# Fitting an antibody to a bacterial SPOR domain-containing protein

A surface that mixes aromatic rings, basic side chains and exposed loop backbone poses an awkward chemical problem. A binder must cover its nonpolar parts while giving the polar groups partners to replace the water they lose. The site considered here, on a bacterial SPOR domain-containing protein, was such a surface, built from strands, loops and a stretch of helix. The binder was an antibody Fv.

Target sequence: MKKLIFALVLFSFSSLSHAYTYTCYRYASGHPTGTWISVKASSKSEAESKAYIRMKELGGRVDYAKCK

Starting heavy and light variable domains: VH: QVQLPESGPRLVKPSETLSLTCSVSGESVLSEGRGWTWIRQHPGKGLEWIGNIDRPGFTFYSPSLKTRLTISIDTSKNQFYLRLNSATAADTAVYYCARGTSSELFEGLKHYYMDVWGQGTTVTVSS VL: DIVMTQSPLSLPVTPGEPASISCRSSQSLLDSNGNNFLDWYLQKPGQSPQLLIYLASNRLSGVPDRFSGSGSGTYFTLKISRVEAEDVGVYYCMQTYLYPYTFGQGTKVEIK

Computed backbone of the complex, before any changes:
């Protein structure tokens, strides 16, 4: 079920995307690390892309991000 | 004040499952910015990281133990667990649980450090 | 796995004097953000480990300021400016750069 971020005025089913907060871990040299970031996205795939980009912007070594 | 007492059987027979509980008191196991970790120390040896589980359900396991290892959380009991199948004498150790607390590295990027440890529980794997 | 090597393995000290422990990693613990993923622990006799220093140089709240950490990349140092009797025990470095996290062999500090 997707939800409005604003006050719950609408009851439409699945017609609005809802952003979720994902916890995303940095992976480097084929290994997971204990370094993570929270991102908001409407899907796991979008979250992983955003986390990767953000980690690169912060100057960190990152091969990819994995989110939940 | 957070405390992490470990509990479980002190003697485990070879080939059986080693099962330990870490009871979290003083805060919720679901508290923000936390990771929950198992570490062990073999007799007369140094420390070995076993694995951890965080609030969103990520689990990370030592590769040497991965095929036998499960770490889990029970939110209703405020506990997290270590299950190590097919125990051998090499699993004899003192087992510690520890709380990981996040620190900010830079602009939202975070990393855990283990700031609170349990008192440890000795497990012997022997016939 | 990243191998952590401590030196010395045994360090007899006189109270009031400084002490220094080194830790070397088999690969760099410095990320491109400038963070060094190295923590220091003390395990006092009969006790569980306690965190002293995280990310190479950050002292955990409540840890006396006589403890300091420094270093970067593959070489790190824990210093005790004036050793006290309560500082005896085994000191461990641990890398948190990549899983699996790995510890050094330990440095036993004892009063001579």
């Amino acid at each position: 079920m997707k939800k409005l971020i604003f006050a719950l005025v609408l009851f439409s089913f699945s017609s609005l995307s809802h952003a979720y907060t994902y916890t995303c871990y940095r992976y480097a040299s084929g290994h997971p690390t204990g370094t993570w970031i929270s991102v908001k996205a409407s899907s796991k795939s979008e979250a992983e892309s955003k986390a990767y980009i953000r980690m690169k912007e912060l100057g960190g070594r990152v091969d990819y991000a994995k989110c939940k | 004040q957070v405390q992490l007492p470990e509990s479980g059987p002190r003697l485990v027979k070879p080939s059986e499952t080693l099962s330990l509980t870490c009871s979290v008191s003083g805060e919720s196991v679901l508290s923000e910015g936390r990771g929950w970790t198992w570490i062990r120390q073999h007799p007369g040896k140094g420390l070995e990281w076993i694995g951890n589980i965080d609030r969103p359900g990520f689990t990370f396991y030592s590769p040497s133990l991965k095929t036998r290892l499960t770490i889990s959380i029970d939110t209703s009991k405020n506990q997290f667990y270590l299950r190590l199948n097919s125990a051998t004498a090499a699993d004899t150790a003192v087992y510690y649980c520890a709380r990981g607390t996040s620190s900010e590295l830079f602009e939202g990027l975070k990393h855990y450090y283990m700031d609170v440890w349990g008192q440890g529980t000795t497990v012997t794997v022997s016939s | 796995d990243i191998v952590m090597t401590q030196s010395p393995l045994s360090l007899p000290v006189t109270p009031g004097e400084p002490a220094s422990i080194s830790c070397r990693s088999s690969q760099s613990l410095l990320d491109s953000n400038g963070n060094n993923f190295l923590d220091w622990y003390l395990q006092k006799p009969g006790q569980s480990p306690q965190l002293l220093i995280y990310l190479a140089s950050n002292r955990l709240s409540g840890v006396p300021d006589r403890f300091s950490g420094s270093g970067s990349g593959t070489y790190f140092t824990l210093k005790i400016s004036r050793v006290e009797a309560e500082d005896v025990g085994v000191y461990y470095c641990m890398q948190t750069y990549l899983y699996p996290y790995t510890f050094g062999q330990g440095t036993k500090v004892e009063i001579k």

Nothing was measured in a laboratory: every structure and every outcome below was computed. Each mutant carried one change and was compared with the incumbent, the best design up to that point. Antibody residues are labelled heavy or light and numbered sequentially along each chain; residues without a chain label belong to the target.

## 1. Light Tyr99→Arg

Light Tyr99, in CDR-L3, lay against the target's Pro32, Thr33 and Gly34, while its backbone hydrogen-bonded to His31 and Pro32. With arginine in its place, the binder was predicted to fall far short of the incumbent.

The mutant had no reliable pose, so its contacts could not be read. A flexible, charged chain was probably a poor substitute for a flat ring resting on this loop.

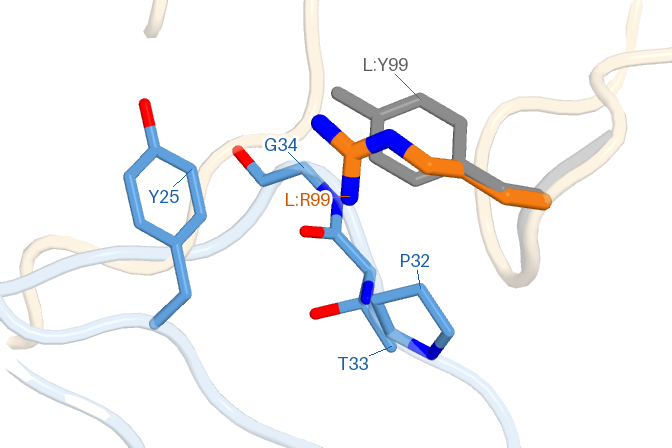
Light Tyr99→Arg, overlaid on the earlier design's pose beside Tyr25, Pro32, Thr33 and Gly34, with the old side chain gray, the new one orange and target residues blue. The close-ups each come from a single predicted structure, whose polar contacts are dashed; the text goes by what most predictions agree on, which may be fewer bonds.

## 2. Light Phe37→Tyr

Light Phe37, in CDR-L1, only grazed the target's Arg26 and Thr35. Following the change to tyrosine, predicted binding was essentially unaltered, and the incumbent stayed.

The new ring was just as marginal, and its hydroxyl apparently found no partner on the target. Elsewhere, heavy Ser102 gained a hydrogen bond to Trp36, without evident benefit.

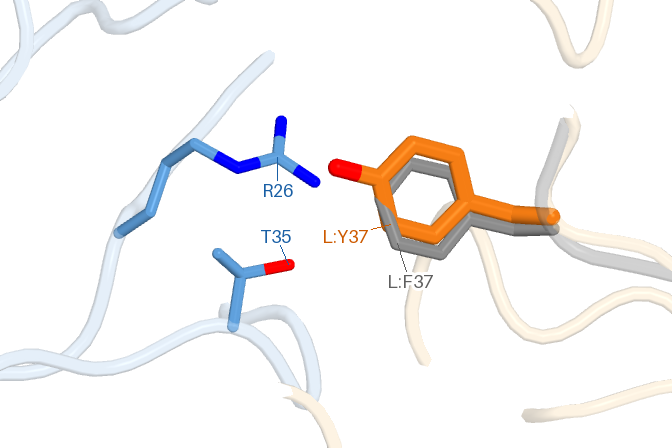
Light Phe37→Tyr, with the target's Arg26 and Thr35.

## 3. Heavy Gly57→Trp

Heavy Gly57, in CDR-H2, hydrogen-bonded through its backbone to the target's Lys68. The tryptophan mutant performed far worse than the incumbent in the prediction.

No trustworthy pose emerged. Glycine can adopt backbone angles that strain other residues, so tryptophan may have distorted the loop that also carried heavy Phe58.

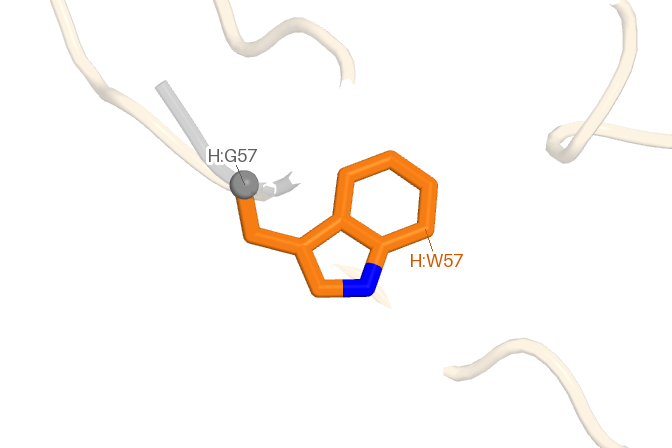
Heavy Gly57→Trp, overlaid on the earlier design's pose, with no target residue near enough to draw.

## 4. Heavy Gly108→Ser

Heavy Gly108, in CDR-H3, made only glancing contact with the target's Trp36 and Ile37. With serine there, the binder was expected to trail the incumbent by a wide margin.

The model could not place the mutant with confidence. The glycine may have mattered for its flexibility or its small size, neither of which shows up as a contact.

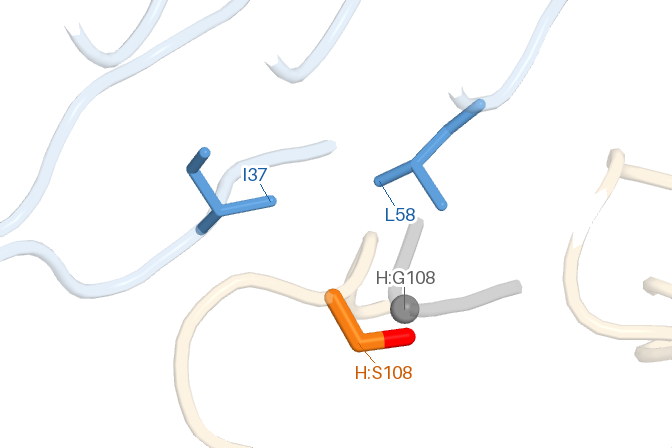
Heavy Gly108→Ser, with the target's Ile37 and Leu58.

## 5. Heavy Phe58→Pro

Heavy Phe58, in CDR-H2, rested against Tyr25, Lys66, Cys67 and Lys68 on the target's strands. Following the change to proline, computed binding was reduced.

The pose became uncertain. Proline removed a ring suited to lying against tyrosine and the hydrocarbon stems of lysines, and it also constrained the backbone; either could have caused the loss.

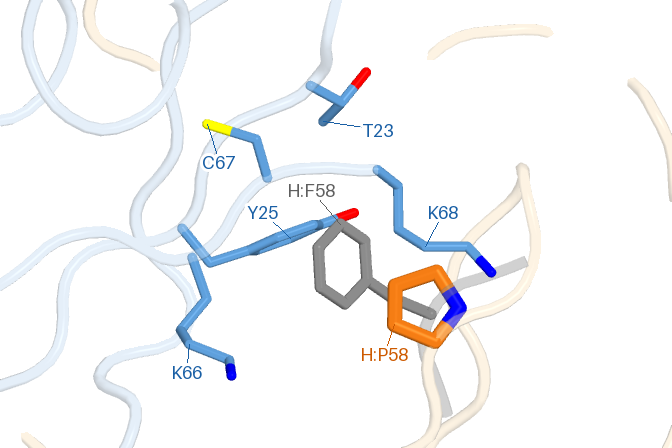
Heavy Phe58→Pro, with the target's Thr23, Tyr25, Lys66, Cys67 and Lys68.

## 6. Light Leu98→Tyr

Light Leu98, in CDR-L3, sat against the target's Ala28 and His31. The tyrosine mutant was predicted to outperform the incumbent and replaced it.

Tyrosine kept the His31 contact and exchanged Ala28 for Ser29, while heavy Ser102 gained a hydrogen bond to Trp36. That bond had also appeared in the second mutant without helping, so the likelier explanation was that an aromatic ring with a polar tip suited this histidine and serine better than leucine did.

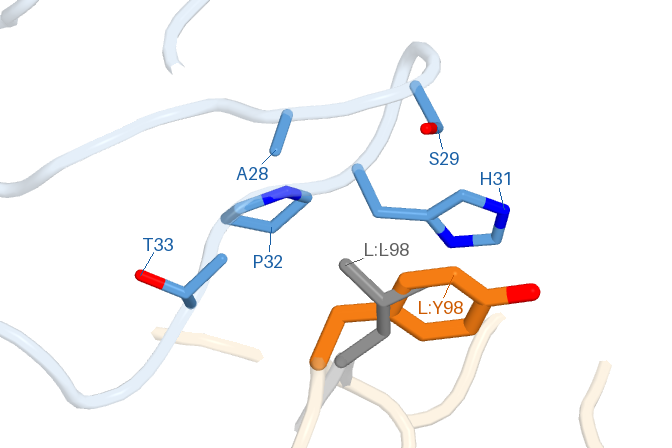
Light Leu98→Tyr, with the target's Ala28, Ser29, His31, Pro32 and Thr33.

## 7. Heavy Ser102→Ala

Heavy Ser102, in CDR-H3, now both touched the target's Trp36 and hydrogen-bonded to it. With alanine in place, the binder was predicted to outbind the incumbent, and this change too was carried forward.

Alanine hardly reached Trp36, and heavy Tyr112 lost its hydrogen bond and packing with Tyr25. However, heavy Leu109 gained packing against Ile37 and Leu58. Removing the hydroxyl may have let the loop settle onto this nonpolar patch, repaying the lost hydrogen bonds.

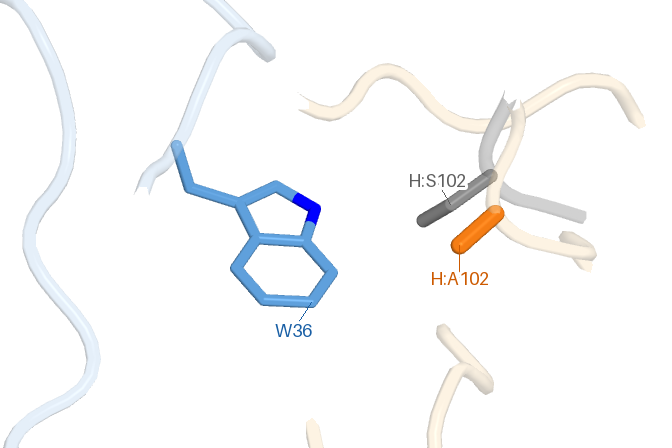
Heavy Ser102→Ala, with the target's Trp36.

## 8. Heavy Gly108→Ala

Heavy Gly108 still only brushed the target's Trp36 and Ile37. Following the change to alanine, predicted binding was greatly reduced.

Again there was no dependable pose. Since a lone methyl group fared as badly as serine's side chain, polarity was probably not the problem. The loop seemed to need glycine's backbone freedom or the space it left.

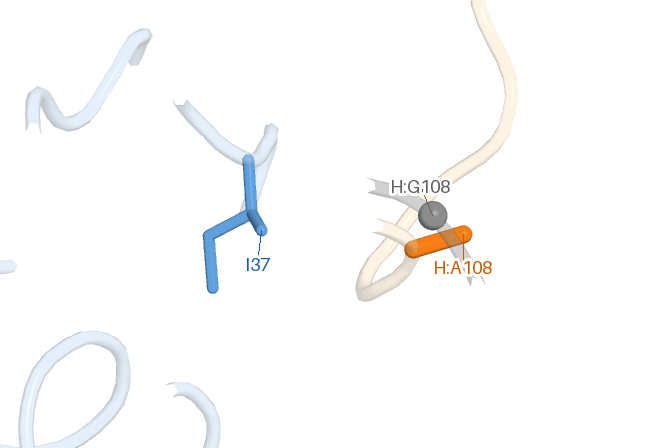
Heavy Gly108→Ala, with the target's Ile37.

## 9. Light Ser32→Tyr

Light Ser32, in CDR-L1, touched the target's Gly59 and hydrogen-bonded to its backbone. The tyrosine mutant outperformed the incumbent in the calculation and took its place.

The ring packed against Arg26, Met55, Leu58 and Gly60, and the residue hydrogen-bonded to the backbone of Met55. Next door, light Asp31 gained contact with Gly60 and a hydrogen bond to the Arg61 backbone, although light Asn33 lost its bond to the Leu58 backbone. Tyrosine probably filled space beside the helix that serine could not reach, while still satisfying a backbone polar group.

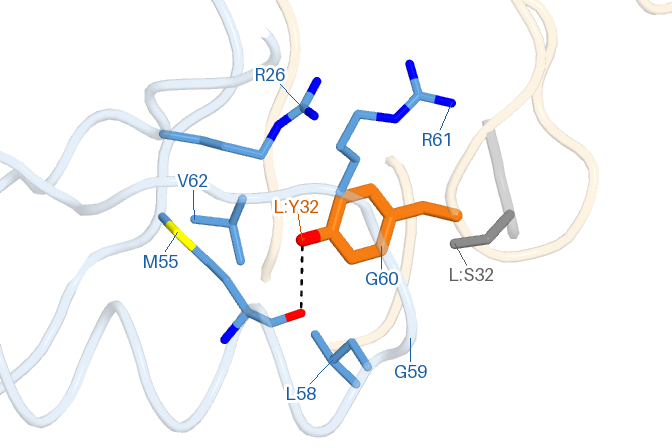
Light Ser32→Tyr, with the target's Arg26, Met55, Leu58, Gly59, Gly60, Arg61 and Val62.

## 10. Light Pro100→Gly

Light Pro100, in CDR-L3, just skimmed the target's His31. With glycine substituted, the binder was predicted to underperform the incumbent.

Glycine made no consistent target contact. Light Tyr99 lost its backbone hydrogen bond to His31 and light Asp31 its packing on Gly60, and new contacts elsewhere with Lys68, Trp36 and Thr33 did not compensate. Proline's rigidity had probably helped hold its neighbor in position.

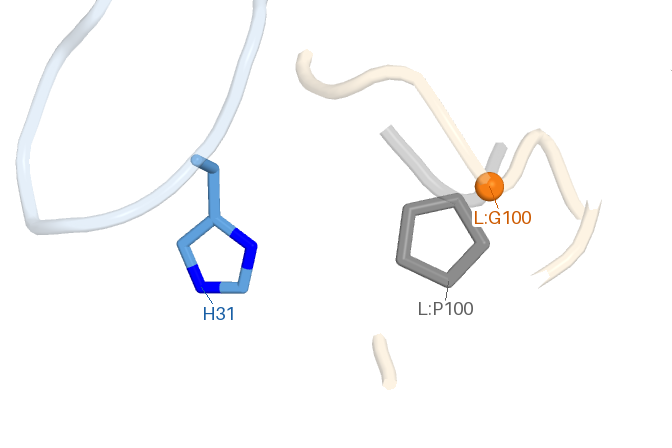
Light Pro100→Gly, with the target's His31.

## 11. Heavy Phe60→Trp

Heavy Phe60, in CDR-H2, leaned on the target's Tyr25 and Pro32. The tryptophan mutant performed much like the incumbent in the prediction and was not kept.

The larger ring preserved those contacts and also reached Tyr27. There seemed to be room for it, but phenylalanine may already have covered the useful surface.

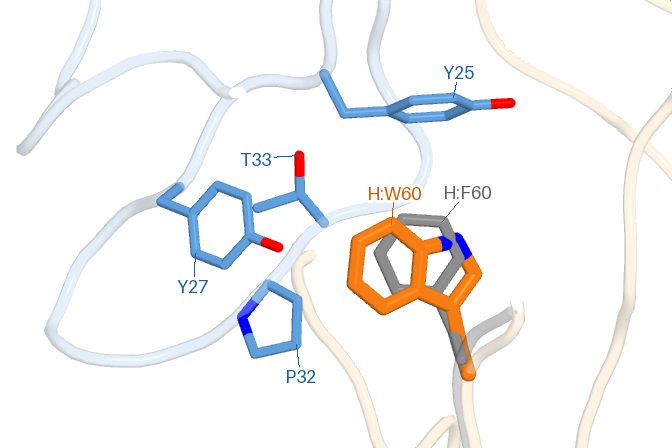
Heavy Phe60→Trp, with the target's Tyr25, Tyr27, Pro32 and Thr33.

## 12. Light Tyr99→Asn

Light Tyr99 still covered the target's Pro32, Thr33 and Gly34, with backbone hydrogen bonds to His31 and Pro32. With asparagine in place, the binder was expected to bind far more weakly than the incumbent.

Asparagine retained the bond to His31 and some packing on Pro32, but lost the rest. CDR-L1 shifted too: light Asp31 let go of Gly60 and Arg61, and light Tyr32 of Arg26, although light Asn33 regained its bond to Leu58. With both arginine and asparagine faring badly, the broad ring seemed to be what seated the light chain.

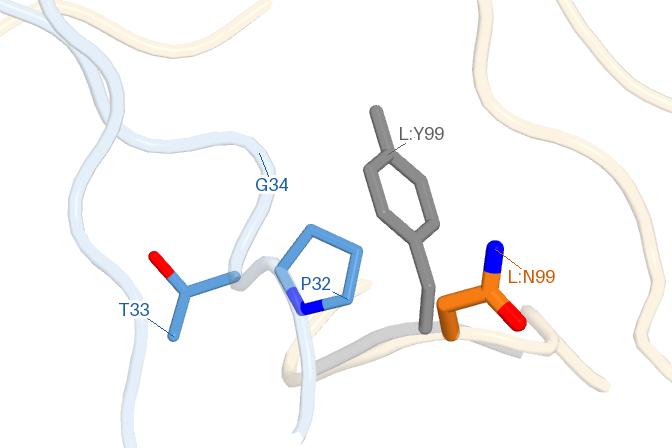
Light Tyr99→Asn, with the target's Pro32, Thr33 and Gly34.

## 13. Light Asp31→Asn

Light Asp31, in CDR-L1, formed a salt bridge with the target's Arg26, touched Gly60 and hydrogen-bonded to the backbone of Arg61. Following the change to asparagine, modelled binding was weakened.

Asparagine lost all of these and merely grazed Thr35, while several heavy chain contacts were rearranged. Because the two side chains are almost the same size, the negative charge was most likely what suited this basic patch.

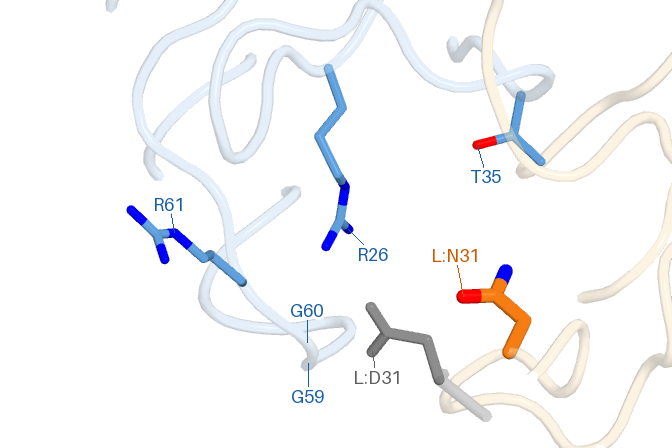
Light Asp31→Asn, with the target's Arg26, Thr35, Gly59, Gly60 and Arg61.

## 14. Heavy Tyr112→Phe

Heavy Tyr112, in CDR-H3, packed against the target's Trp36 and hydrogen-bonded to it. The phenylalanine mutant was predicted to perform about as well as the incumbent, which remained in place.

The packing survived and the hydrogen bond disappeared. That bond may have been worth little more than the bonds to water it displaced.

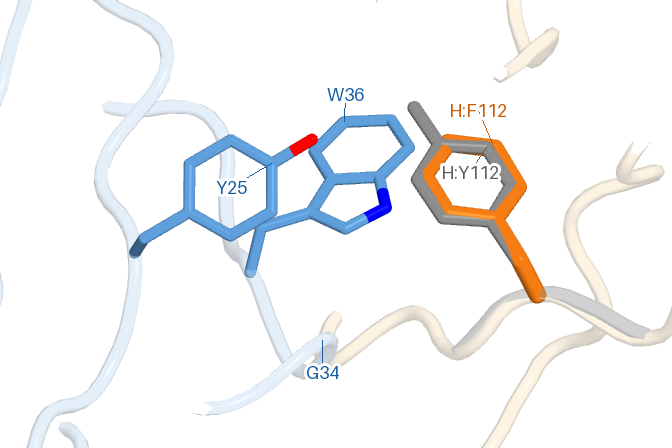
Heavy Tyr112→Phe, with the target's Tyr25, Gly34 and Trp36.

## 15. Heavy Ala102→Trp

Heavy Ala102 lay at the very edge of contact with the target's Trp36. With tryptophan introduced, the binder was predicted to fall well below the incumbent.

No credible pose was found. Serine had been accommodated and alanine preferred, so the indole was probably too bulky for this part of CDR-H3.

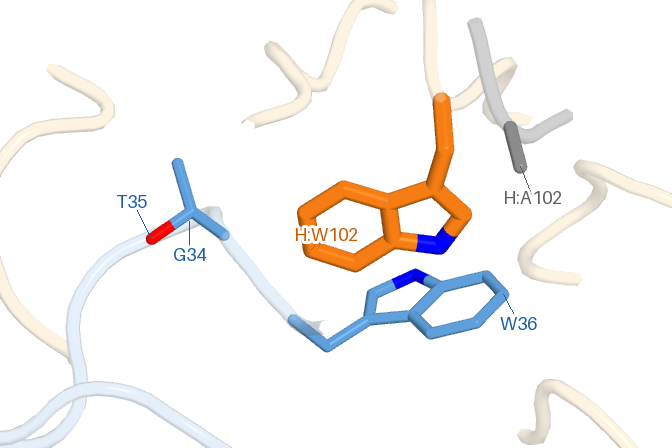
Heavy Ala102→Trp, with the target's Gly34, Thr35 and Trp36.

## 16. Heavy His111→Arg

Heavy His111, in CDR-H3, lay on the target's Gly34 and hydrogen-bonded to that residue's backbone and to Thr35. Following the change to arginine, computed binding was about the same, and the incumbent stood.

Arginine scarcely touched either residue. Elsewhere, heavy Ala102 gained packing on Trp36, light Tyr98 reached Thr33, and the backbone of light Tyr97 hydrogen-bonded to Arg26. These gains may have offset the losses, though the contacts alone could not settle that.

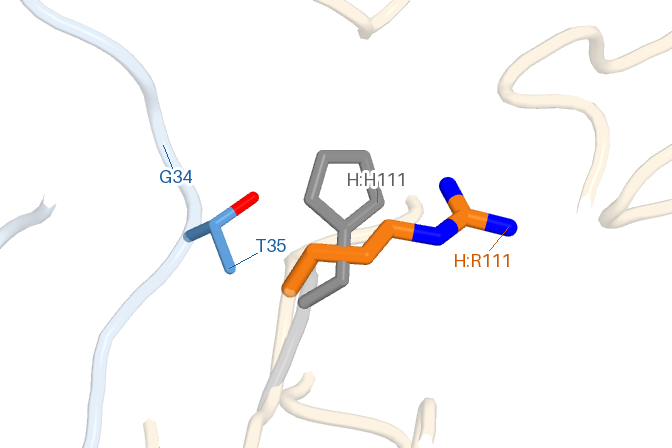
Heavy His111→Arg, with the target's Gly34 and Thr35.

## The resulting design

The best design was the ninth mutant, which combined light Leu98→Tyr, heavy Ser102→Ala and light Ser32→Tyr. It was predicted to bind far better than the starting antibody, with a confidently modelled interface.

Final sequences: VH: QVQLPESGPRLVKPSETLSLTCSVSGESVLSEGRGWTWIRQHPGKGLEWIGNIDRPGFTFYSPSLKTRLTISIDTSKNQFYLRLNSATAADTAVYYCARGTASELFEGLKHYYMDVWGQGTTVTVSS VL: DIVMTQSPLSLPVTPGEPASISCRSSQSLLDYNGNNFLDWYLQKPGQSPQLLIYLASNRLSGVPDRFSGSGSGTYFTLKISRVEAEDVGVYYCMQTYYYPYTFGQGTKVEIK

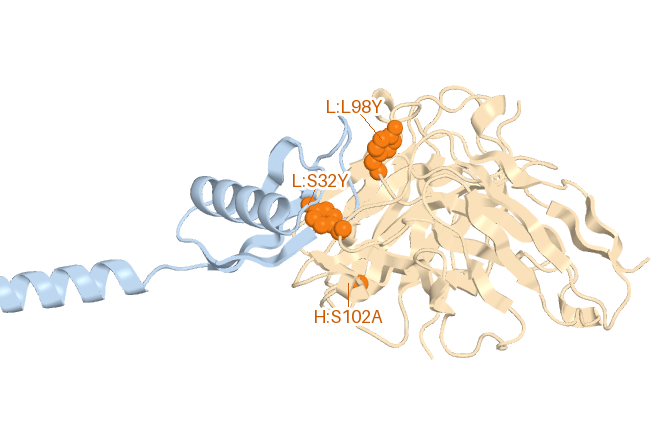
The whole final complex, with the target pale blue, the binder pale orange and the side chains that differ from the start as orange spheres.

## What the predictions favored at this site

The predictions favored aromatic rings across much of the site: light Tyr98 and Tyr99 on the target loop from Ser29 to Gly34, light Tyr32 beside Met55 and Leu58, and heavy Phe58 against Tyr25 and the strand from Lys66 to Lys68. Either phenylalanine or tryptophan served at heavy 60, and either tyrosine or phenylalanine at heavy 112. A negative charge was preferred at light 31, facing Arg26.

Heavy Leu109 covered the nonpolar patch of Ile37, Met55 and Leu58, heavy Lys110 paired its backbone with that of Trp36, and heavy Asp54 hydrogen-bonded to Tyr25, although none of these was varied. Heavy 111 and light 37 tolerated the substitutions tried.

Several residues with little side chain contact still mattered, probably by shaping the loops: the models favored glycine at heavy 57 and 108, alanine at heavy 102 and proline at light 100. They argued against bulk at heavy 57 or 102, even a small side chain at heavy 108, loosening CDR-L3, neutralizing light Asp31, and giving up the rings at light 99 and heavy 58.